# Designing a minibinder against CobC

The target was the putative alpha-ribazole-5′-phosphate phosphatase CobC from Methylococcales.

Target sequence: MSRVIIDLLRHGEVDGGLCLGRGCDVPLNARGWSQMRAMLPEHPPWTGIATSPLRRCAEFAGELAGRLGVELRVDERLGELGFGEWEGRPWSELYERHGGQLSDFQRRPDRSPAPDGEHYPDFETRVAAAWEELLGLPGGRHWLVVAHAGTIRAILRRVLEFPVTRLFGIDVPPACLSRIVRDGADAPRLVFHGGRP

Starting binder: MSTVRVRPASAGFAIARRTRLRKPDGRELEAFAYLTGASPERYEVRFIVYDADEPLSEVEVVTVYLPRPRSEADGDSVEVDLDRVVAEL

Predicted complex (target, then binder):
Amino acid sequence: MSRVIIDLLRHGEVDGGLCLGRGCDVPLNARGWSQMRAMLPEHPPWTGIATSPLRRCAEFAGELAGRLGVELRVDERLGELGFGEWEGRPWSELYERHGGQLSDFQRRPDRSPAPDGEHYPDFETRVAAAWEELLGLPGGRHWLVVAHAGTIRAILRRVLEFPVTRLFGIDVPPACLSRIVRDGADAPRLVFHGGRP
Amino acid sequence: MSTVRVRPASAGFAIARRTRLRKPDGRELEAFAYLTGASPERYEVRFIVYDADEPLSEVEVVTVYLPRPRSEADGDSVEVDLDRVVAEL
Repeated sequence: MSRVIIDLLRHGEVDGGLCLGRGCDVPLNARGWSQMRAMLPEHPPWTGIATSPLRRCAEFAGELAGRLGVELRVDERLGELGFGEWEGRPWSELYERHGGQLSDFQRRPDRSPAPDGEHYPDFETRVAAAWEELLGLPGGRHWLVVAHAGTIRAILRRVLEFPVTRLFGIDVPPACLSRIVRDGADAPRLVFHGGRP
Repeated sequence: MSTVRVRPASAGFAIARRTRLRKPDGRELEAFAYLTGASPERYEVRFIVYDADEPLSEVEVVTVYLPRPRSEADGDSVEVDLDRVVAEL
């Protein structure tokens, strides 16, 4: 009864190829809904759902929680990294006009925030707090966390303890599902990344 | 008149409040409600509205703005008249 299972689900596709951080609250597009719904097994195992407050996560999480009859927790700490002045701009534009800054961010996100953006150590701290709170809940639960690529990478970095310079060595495509298990007081384990529940 | 009461997160998360809505045409819907923002003068309460009986139905989002209470005696919570939510659907 001391096992905690936490599944991480990245939101599905949104329109426009945009830099979508904490300050951008766009909804899923139709393909994004389809991608996320395709990840649902015939008998979903989740006994509770936690979500980023942003529409692209919370809308799916809310519908699913309602359908399953389970608790929904909305947690501001699970929101994506704040991208400041990059928010809502096409990635193609950012690469063309700010490619050096973007490359610096990708290599050292801990030192090279977007202009007026959230500092990565602060982001990592808030995501870790949400993560540790979920891990600390009573055992025998299977949580689904609906969040963002940056949030999921931060959790995986905490679990696997890899250097921040390797952060973007992990792809997190739309509707990517990952499973983490912790037994008792043992360190959490990544069971799969990009798998099916 | 039906209402739902929501509170801001005190520890970084909020348990969203499940409630039922009835449209004028008699359809019953469900919603999750949570407090998502505030200004000095008002609260912002978001409703994620769905039809539990229709799988793959479209989700609707309604935001209700309410005046900030003068007193903090009841822990920064706000009560929303669900007729206001239905009027926006």

Every structure and outcome here came from computation, and none from experiment.

## 1. I15V and I48M

Per the model, swapping in I15V and I48M probably lowered affinity for the target. Binder strand position 15 kept its contact with target Glu71. On another strand, Ile48 had rested against target Ala58 and Glu59, whereas methionine reached only Ala58. That thinner packing may explain the drop.

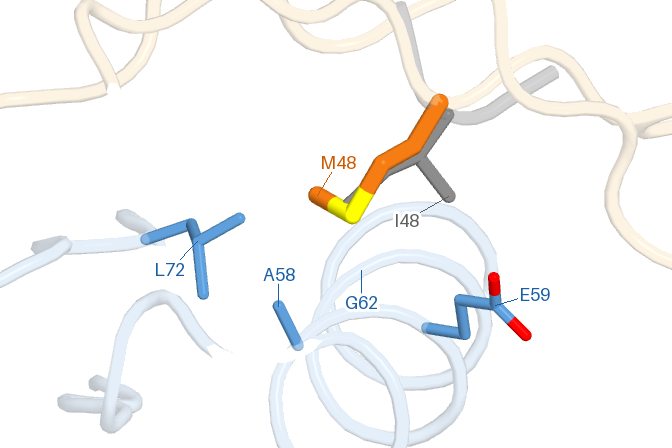
I48M near target Ala58, Glu59, Gly62 and Leu72, with the old side chain gray, the new one orange and the target blue. Here and below, any dashes link polar atoms that lie close in one sampled model; the description keeps to bonds found in a majority of the models.

## 2. A16W and T36A

For A16W with T36A, predicted binding was far lower. The binder's loop residue Ala16 had nestled against target Leu72, with a hydrogen bond joining their backbones, while Thr36 only grazed target Glu76. The mutant had no reliable pose, so we could only suspect that tryptophan disturbed the backbone pairing.

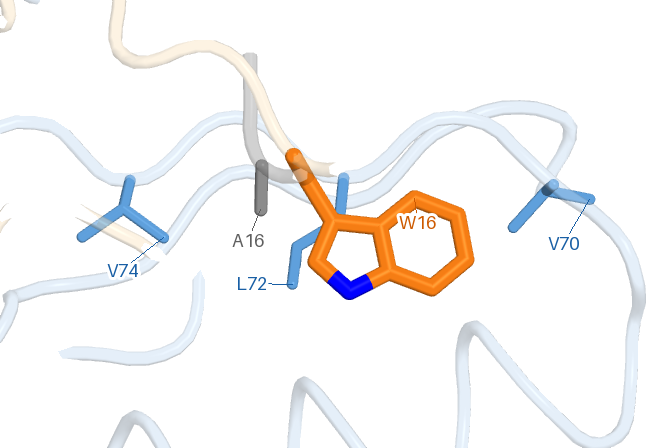
A16W beside target Val70, Leu72 and Val74.

## 3. A16V and V61G

Following A16V and V61G, predicted affinity fell sharply relative to the parent sequence, and the model could not settle on a complex. Valine branches right next to the backbone, which might have hindered pairing with target Leu72. But glycine also removed the binder side chain that had leaned on target Glu59.

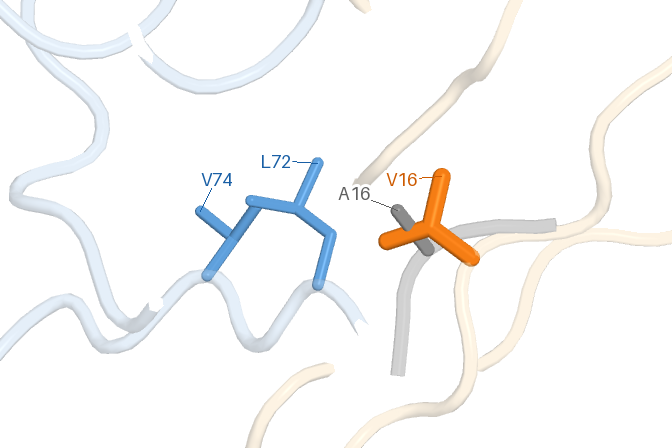
A16V beside target Leu72 and Val74.

## 4. A16V and P55Y

Following A16V and P55Y, the modelled complex showed severely impaired binding, again without a dependable pose. The binder's loop residue Pro55 had only brushed target Arg67. Suspicion therefore fell on Val16, shared with the previous mutant, although we never saw that swap alone.

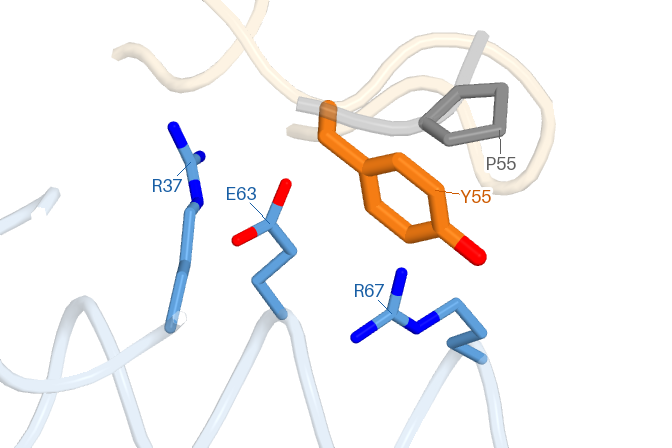
P55Y near target Arg37, Glu63 and Arg67, with the mutant overlaid on the parent's pose.

## 5. Y34F and V59Y

The Y34F, V59Y mutant was predicted to bind much worse. Binder Tyr34 had lain against target Val74 and hydrogen-bonded to the backbone of target Pro53, a bond phenylalanine cannot make. Binder Val59, in a loop, had fitted among target Trp33, Glu59 and Glu63, where tyrosine may have been too large. No trustworthy pose emerged to separate these explanations.

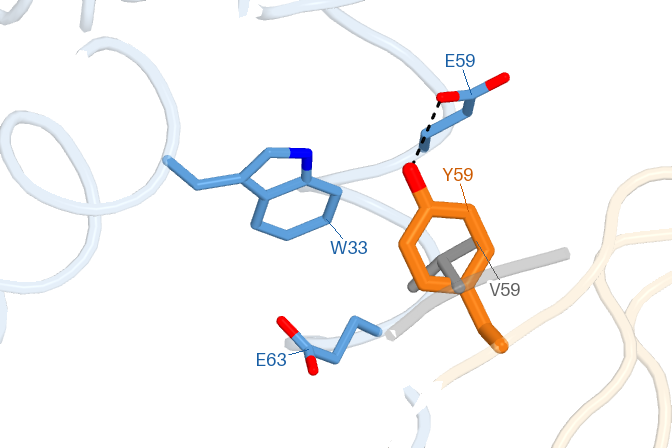
V59Y among target Trp33, Glu59 and Glu63.

## 6. I15L, A16F and S57H

Per the model, I15L, A16F and S57H together probably left affinity about the same, and we kept the parent sequence. Binder position 15 shifted from target Glu71 to Arg73. Phe16 lost the backbone bond to target Leu72 and hardly reached it, while binder Tyr50 left target Gly66.

In exchange, binder His57 hydrogen-bonded to target Glu63 and Arg67, which serine had scarcely engaged, and binder Leu56 gained packing on target Phe60, Glu63 and Leu64. The gains plausibly offset the losses, so a large residue at 16 was not always ruinous.

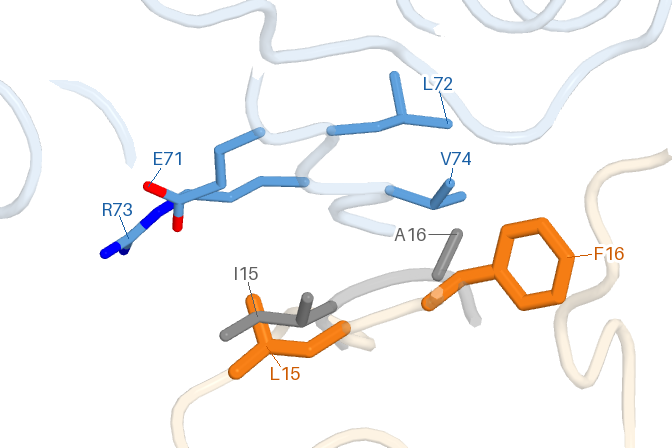
I15L and A16F along target Glu71, Leu72, Arg73 and Val74.

## 7. R46Q and L56I

For R46Q with L56I, predicted binding was roughly steady, and neither swap was retained. Glutamine gave up binder Arg46's salt bridge to target Asp25 and its hydrogen bond to the target Pro53 backbone. Ile56 still leaned on target Arg37 but lost a backbone bond to it, and binder Ile48 left target Glu59. The contacts did not explain why this cost so little; perhaps water competed well for those polar groups.

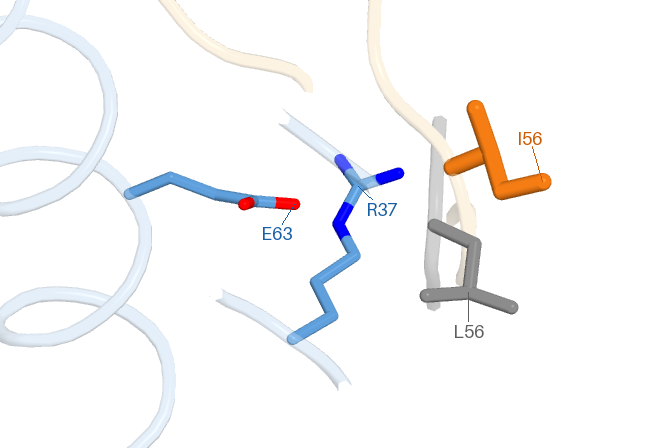
L56I near target Arg37 and Glu63.

## 8. G12A and R18D

After G12A and R18D, predicted affinity decreased steeply against the parent sequence, with no credible pose. Binder Gly12 had paired its backbone with target Glu76, possibly in a shape that alanine adopts poorly. Binder Arg18 had hydrogen-bonded to the backbone of target Ala65 and Gly66 near a helix end. Exposed carbonyls there would suit a positive donor better than aspartate.

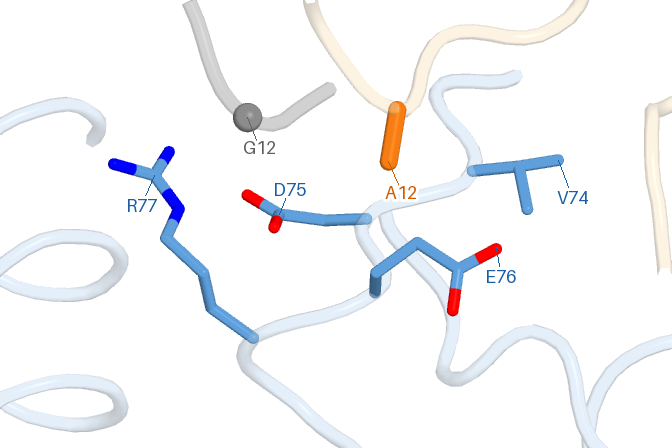
G12A near target Val74, Asp75, Glu76 and Arg77, with the mutant overlaid on the parent's pose.

## 9. F13V, E44K and V61S

Following F13V, E44K and V61S, the modelled complex showed greatly improved binding, and this mutant became the parent sequence. Binder Val13, a natural strand former, kept phenylalanine's packing on target Arg73 and Asp75 but let go of Glu133. Position 44 made no lasting contact before or after.

Binder Ser61 now hydrogen-bonded to target Glu59, where valine had merely touched it. A hydroxyl suits a carboxylate, making this an attractive explanation, but all three swaps arrived together.

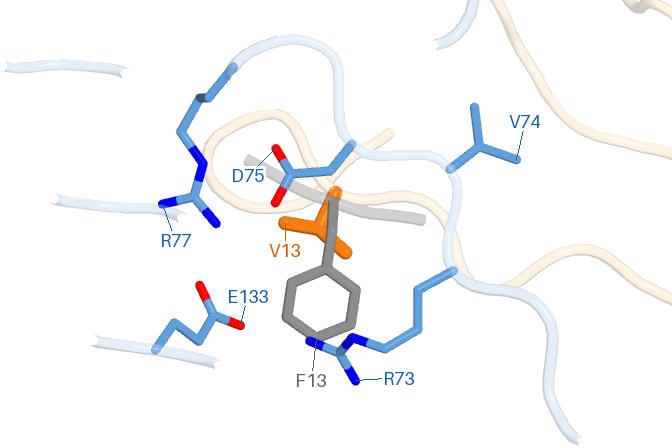
F13V near target Arg73, Val74, Asp75, Arg77 and Glu133.

## 10. E30A and F32Y

The E30A, F32Y mutant was predicted to bind about equally well and was set aside. Binder position 30 lost only a faint contact with target Gly66. On the same strand, Phe32 had covered target Gly62, Ala65, Gly66 and Leu72. Tyrosine released Gly62 but hydrogen-bonded to the target Val70 backbone, apparently an even trade.

Elsewhere, binder Tyr50 moved from target Gly66 to Arg67, and new backbone bonds linked binder Gly37 to target Glu76 and binder Asp51 to target Arg67.

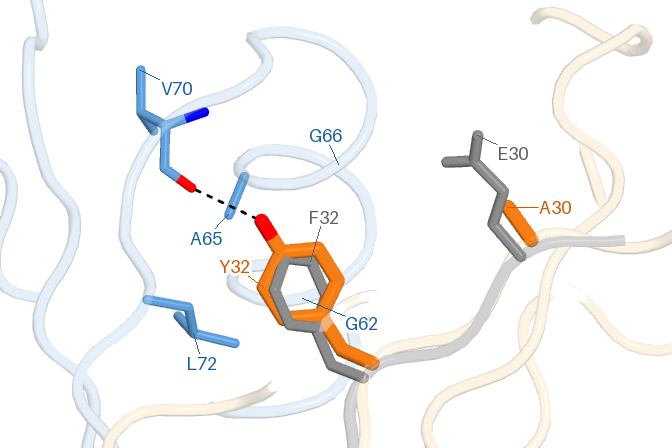
F32Y and E30A near target Gly62, Ala65, Gly66, Val70 and Leu72.

## 11. E30A, A52L and S61R

Per the model, E30A, A52L and S61R probably lowered affinity drastically. The complex could not be placed reliably. E30A had just been tolerated, and binder Ala52 had only skimmed target Arg67. That made Arg61 the leading suspect: although its charge complemented target Glu59, it was much longer than the serine bonded there.

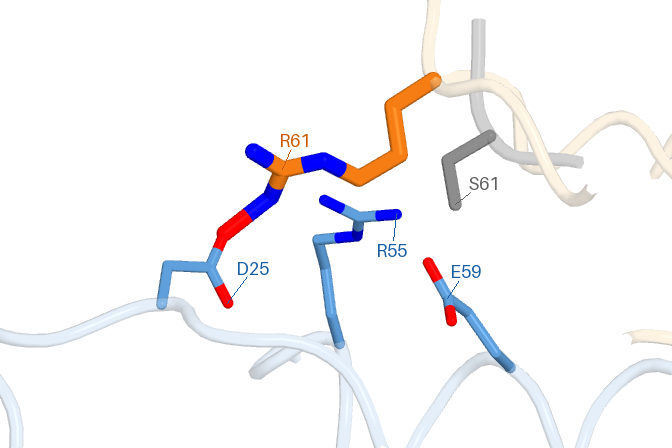
S61R near target Asp25, Arg55 and Glu59.

## 12. A16I and Y50M

For A16I with Y50M, predicted binding was much lower. Binder Ile16 lost both the backbone bond and the packing with target Leu72, touching Val74 instead. Binder Tyr50 had lain over target Glu63 and Gly66, while methionine moved to Gly62 and Glu63. Binder Ile48 and Leu56 also lost their hold on target Gly62 and Arg37, respectively. Branching at 16 again looked unhelpful, though losing the ring at 50 could also have mattered.

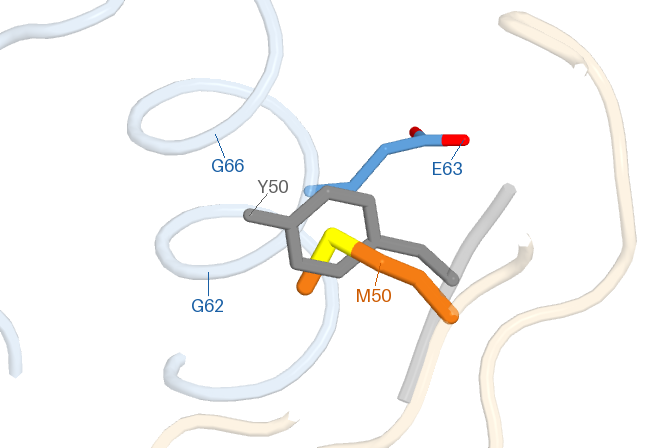
Y50M near target Gly62, Glu63 and Gly66.

## 13. Y34I and L56A

With Y34I and L56A, predicted affinity dropped far below that of the parent sequence. Binder position 34 still rested on target Val74. Binder Leu56, however, had spanned target Arg37 and Glu63, and alanine only just reached Arg37. This loop seemed to need a substantial side chain, although Ile34 may have contributed.

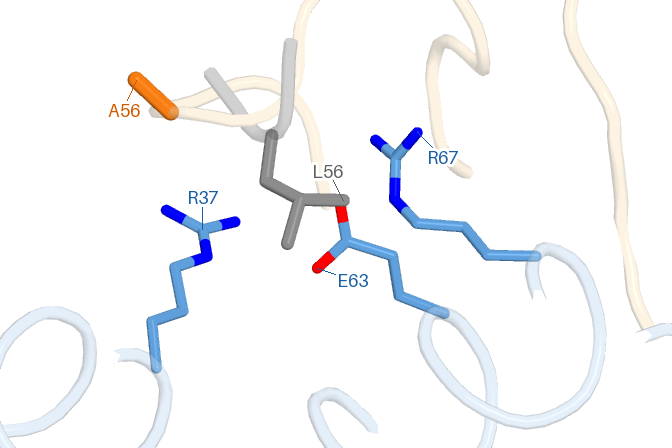
L56A near target Arg37, Glu63 and Arg67.

## 14. L56H and D74P

Following L56H and D74P, the modelled complex showed improved binding, and both swaps entered the parent sequence. Binder His56 kept leucine's packing on target Arg37, added a hydrogen bond to it, and made backbone bonds involving target Arg37 and Glu63. Binder Ser57 gained a backbone bond to Arg37 too.

Histidine offers both bulk and polarity, which plausibly suited this charged patch. Binder position 74 had no stable contact either way, though proline might have stiffened its loop.

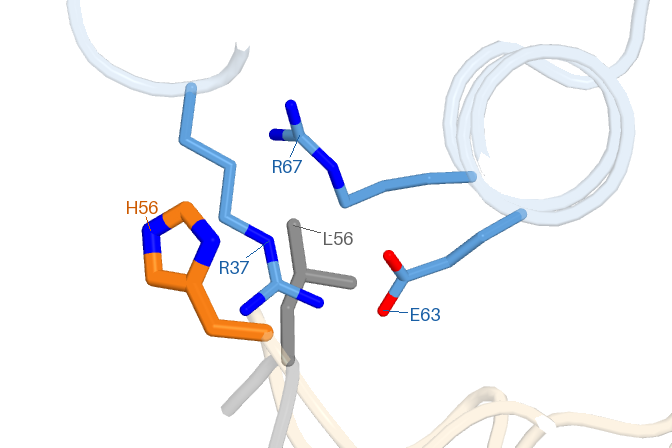
L56H near target Arg37, Glu63 and Arg67.

## 15. P55N and V59R

The P55N, V59R mutant was predicted to bind worse. Binder position 55 lost a glancing contact with target Glu63. Arg59 abandoned valine's seat among target Trp33, Glu59 and Glu63, only grazing Glu59. Binder His56 also lost packing and a hydrogen bond with target Arg37, and binder Ile48 left target Gly62. Despite the nearby acids, compact packing appeared more useful than positive charge.

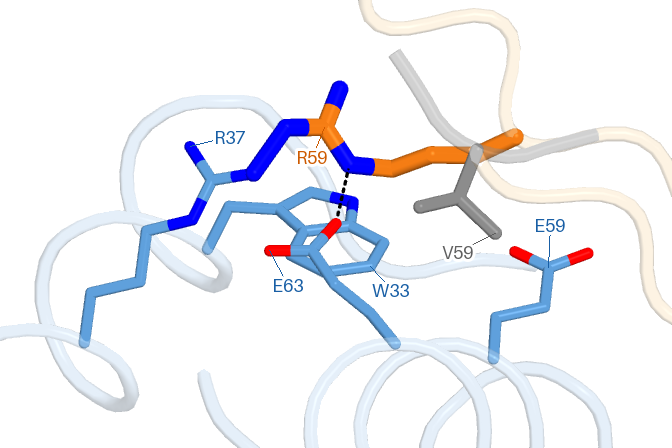
V59R among target Trp33, Arg37, Glu59 and Glu63.

## 16. F32G and T36N

Per the model, F32G and T36N probably cut affinity severely, leaving no convincing pose. Binder Thr36 had been marginal, just touching target Pro53 and Glu76. Glycine at 32, by contrast, removed the ring covering target Gly62, Ala65, Gly66 and Leu72, and may have loosened the binder's strand.

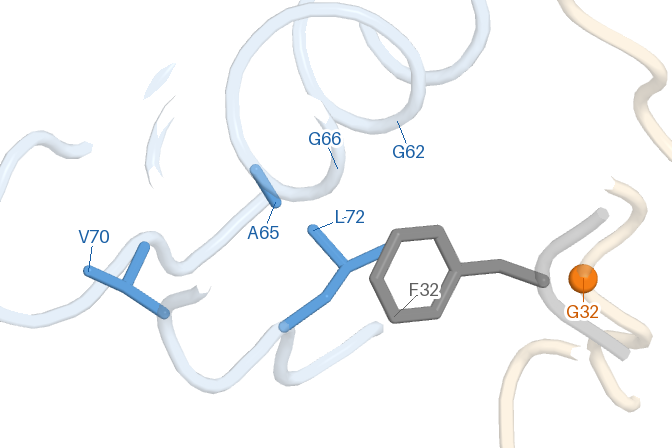
F32G near target Gly62, Ala65, Gly66, Val70 and Leu72, with the mutant overlaid on the parent's pose.

## 17. A9P and S61T

For A9P with S61T, predicted binding was higher, and we carried both forward. Binder position 9, in a loop, had no lasting target contact before or after. Binder Thr61 preserved the hydrogen bond to target Glu59 but lost serine's packing on target Arg55. The contacts did not explain the gain; threonine's preference for strands or proline's rigidity may have steadied the binder.

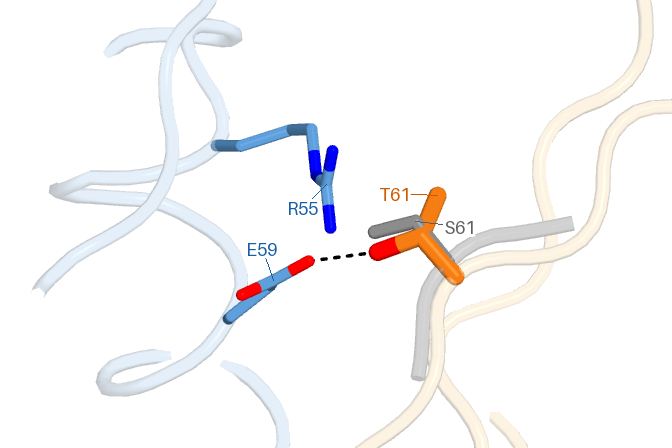
S61T near target Arg55 and Glu59.

## 18. F32D and T36N

After F32D and T36N, predicted affinity decreased dramatically from the parent sequence, and the pose was again unresolved. Aspartate offered a charge to the nonpolar patch formed by target Gly62, Ala65, Gly66 and Leu72. Losing the ring seemed the likeliest cause, but both this mutant and the Gly32 mutant also carried T36N at the interface's edge.

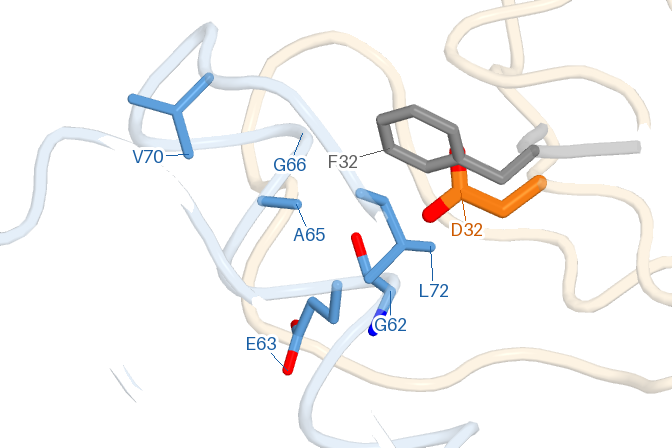
F32D near target Gly62, Glu63, Ala65, Gly66, Val70 and Leu72, with the mutant overlaid on the parent's pose.

## The final design and what the target wants

The best design was mutant 17, carrying A9P, F13V, E44K, L56H, V61T and D74P. It was predicted to bind far better than the starting binder, with a confidently modelled interface.

Final binder: MSTVRVRPPSAGVAIARRTRLRKPDGRELEAFAYLTGASPERYKVRFIVYDADEPHSEVETVTVYLPRPRSEAPGDSVEVDLDRVVAEL

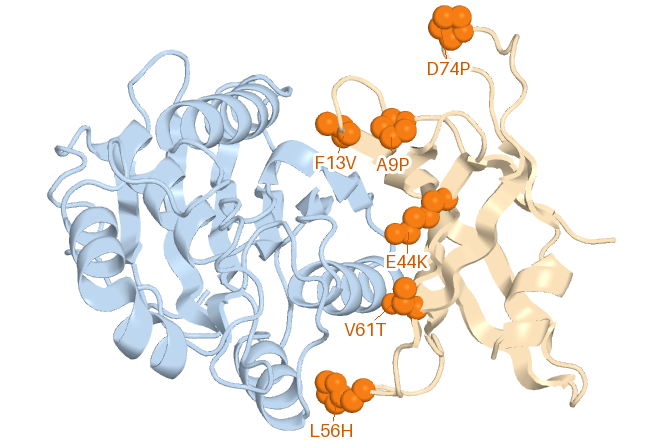
The final complex, with the target pale blue, the binder pale orange and the changed side chains as orange spheres.

So what did the predictions favor? First came backbone pairing of binder Gly12, Ala14 and Ala16 with target Glu76, Val74 and Leu72, supported by nonpolar Val13 and Ile15. Next came cover for the target helix: an aromatic ring at binder position 32, with Ile48 and Tyr50 packing nearby and Arg18 bonding to the target Gly66 backbone. Binder Tyr34 rested on target Val74.

Around the charged patches, they favored histidine at binder position 56 against target Arg37, compact valine at 59 by target Trp33, and a small hydroxyl side chain at 61 for target Glu59. Binder Arg46's salt bridge to target Asp25 appeared dispensable.

Since every mutant combined swaps, the cautions remained inferences. On the binder, the predictions argued against valine, isoleucine or tryptophan at 16, removing the ring at 32, shrinking 56, enlarging 59, placing arginine at 61, and changing Gly12 and Arg18 together.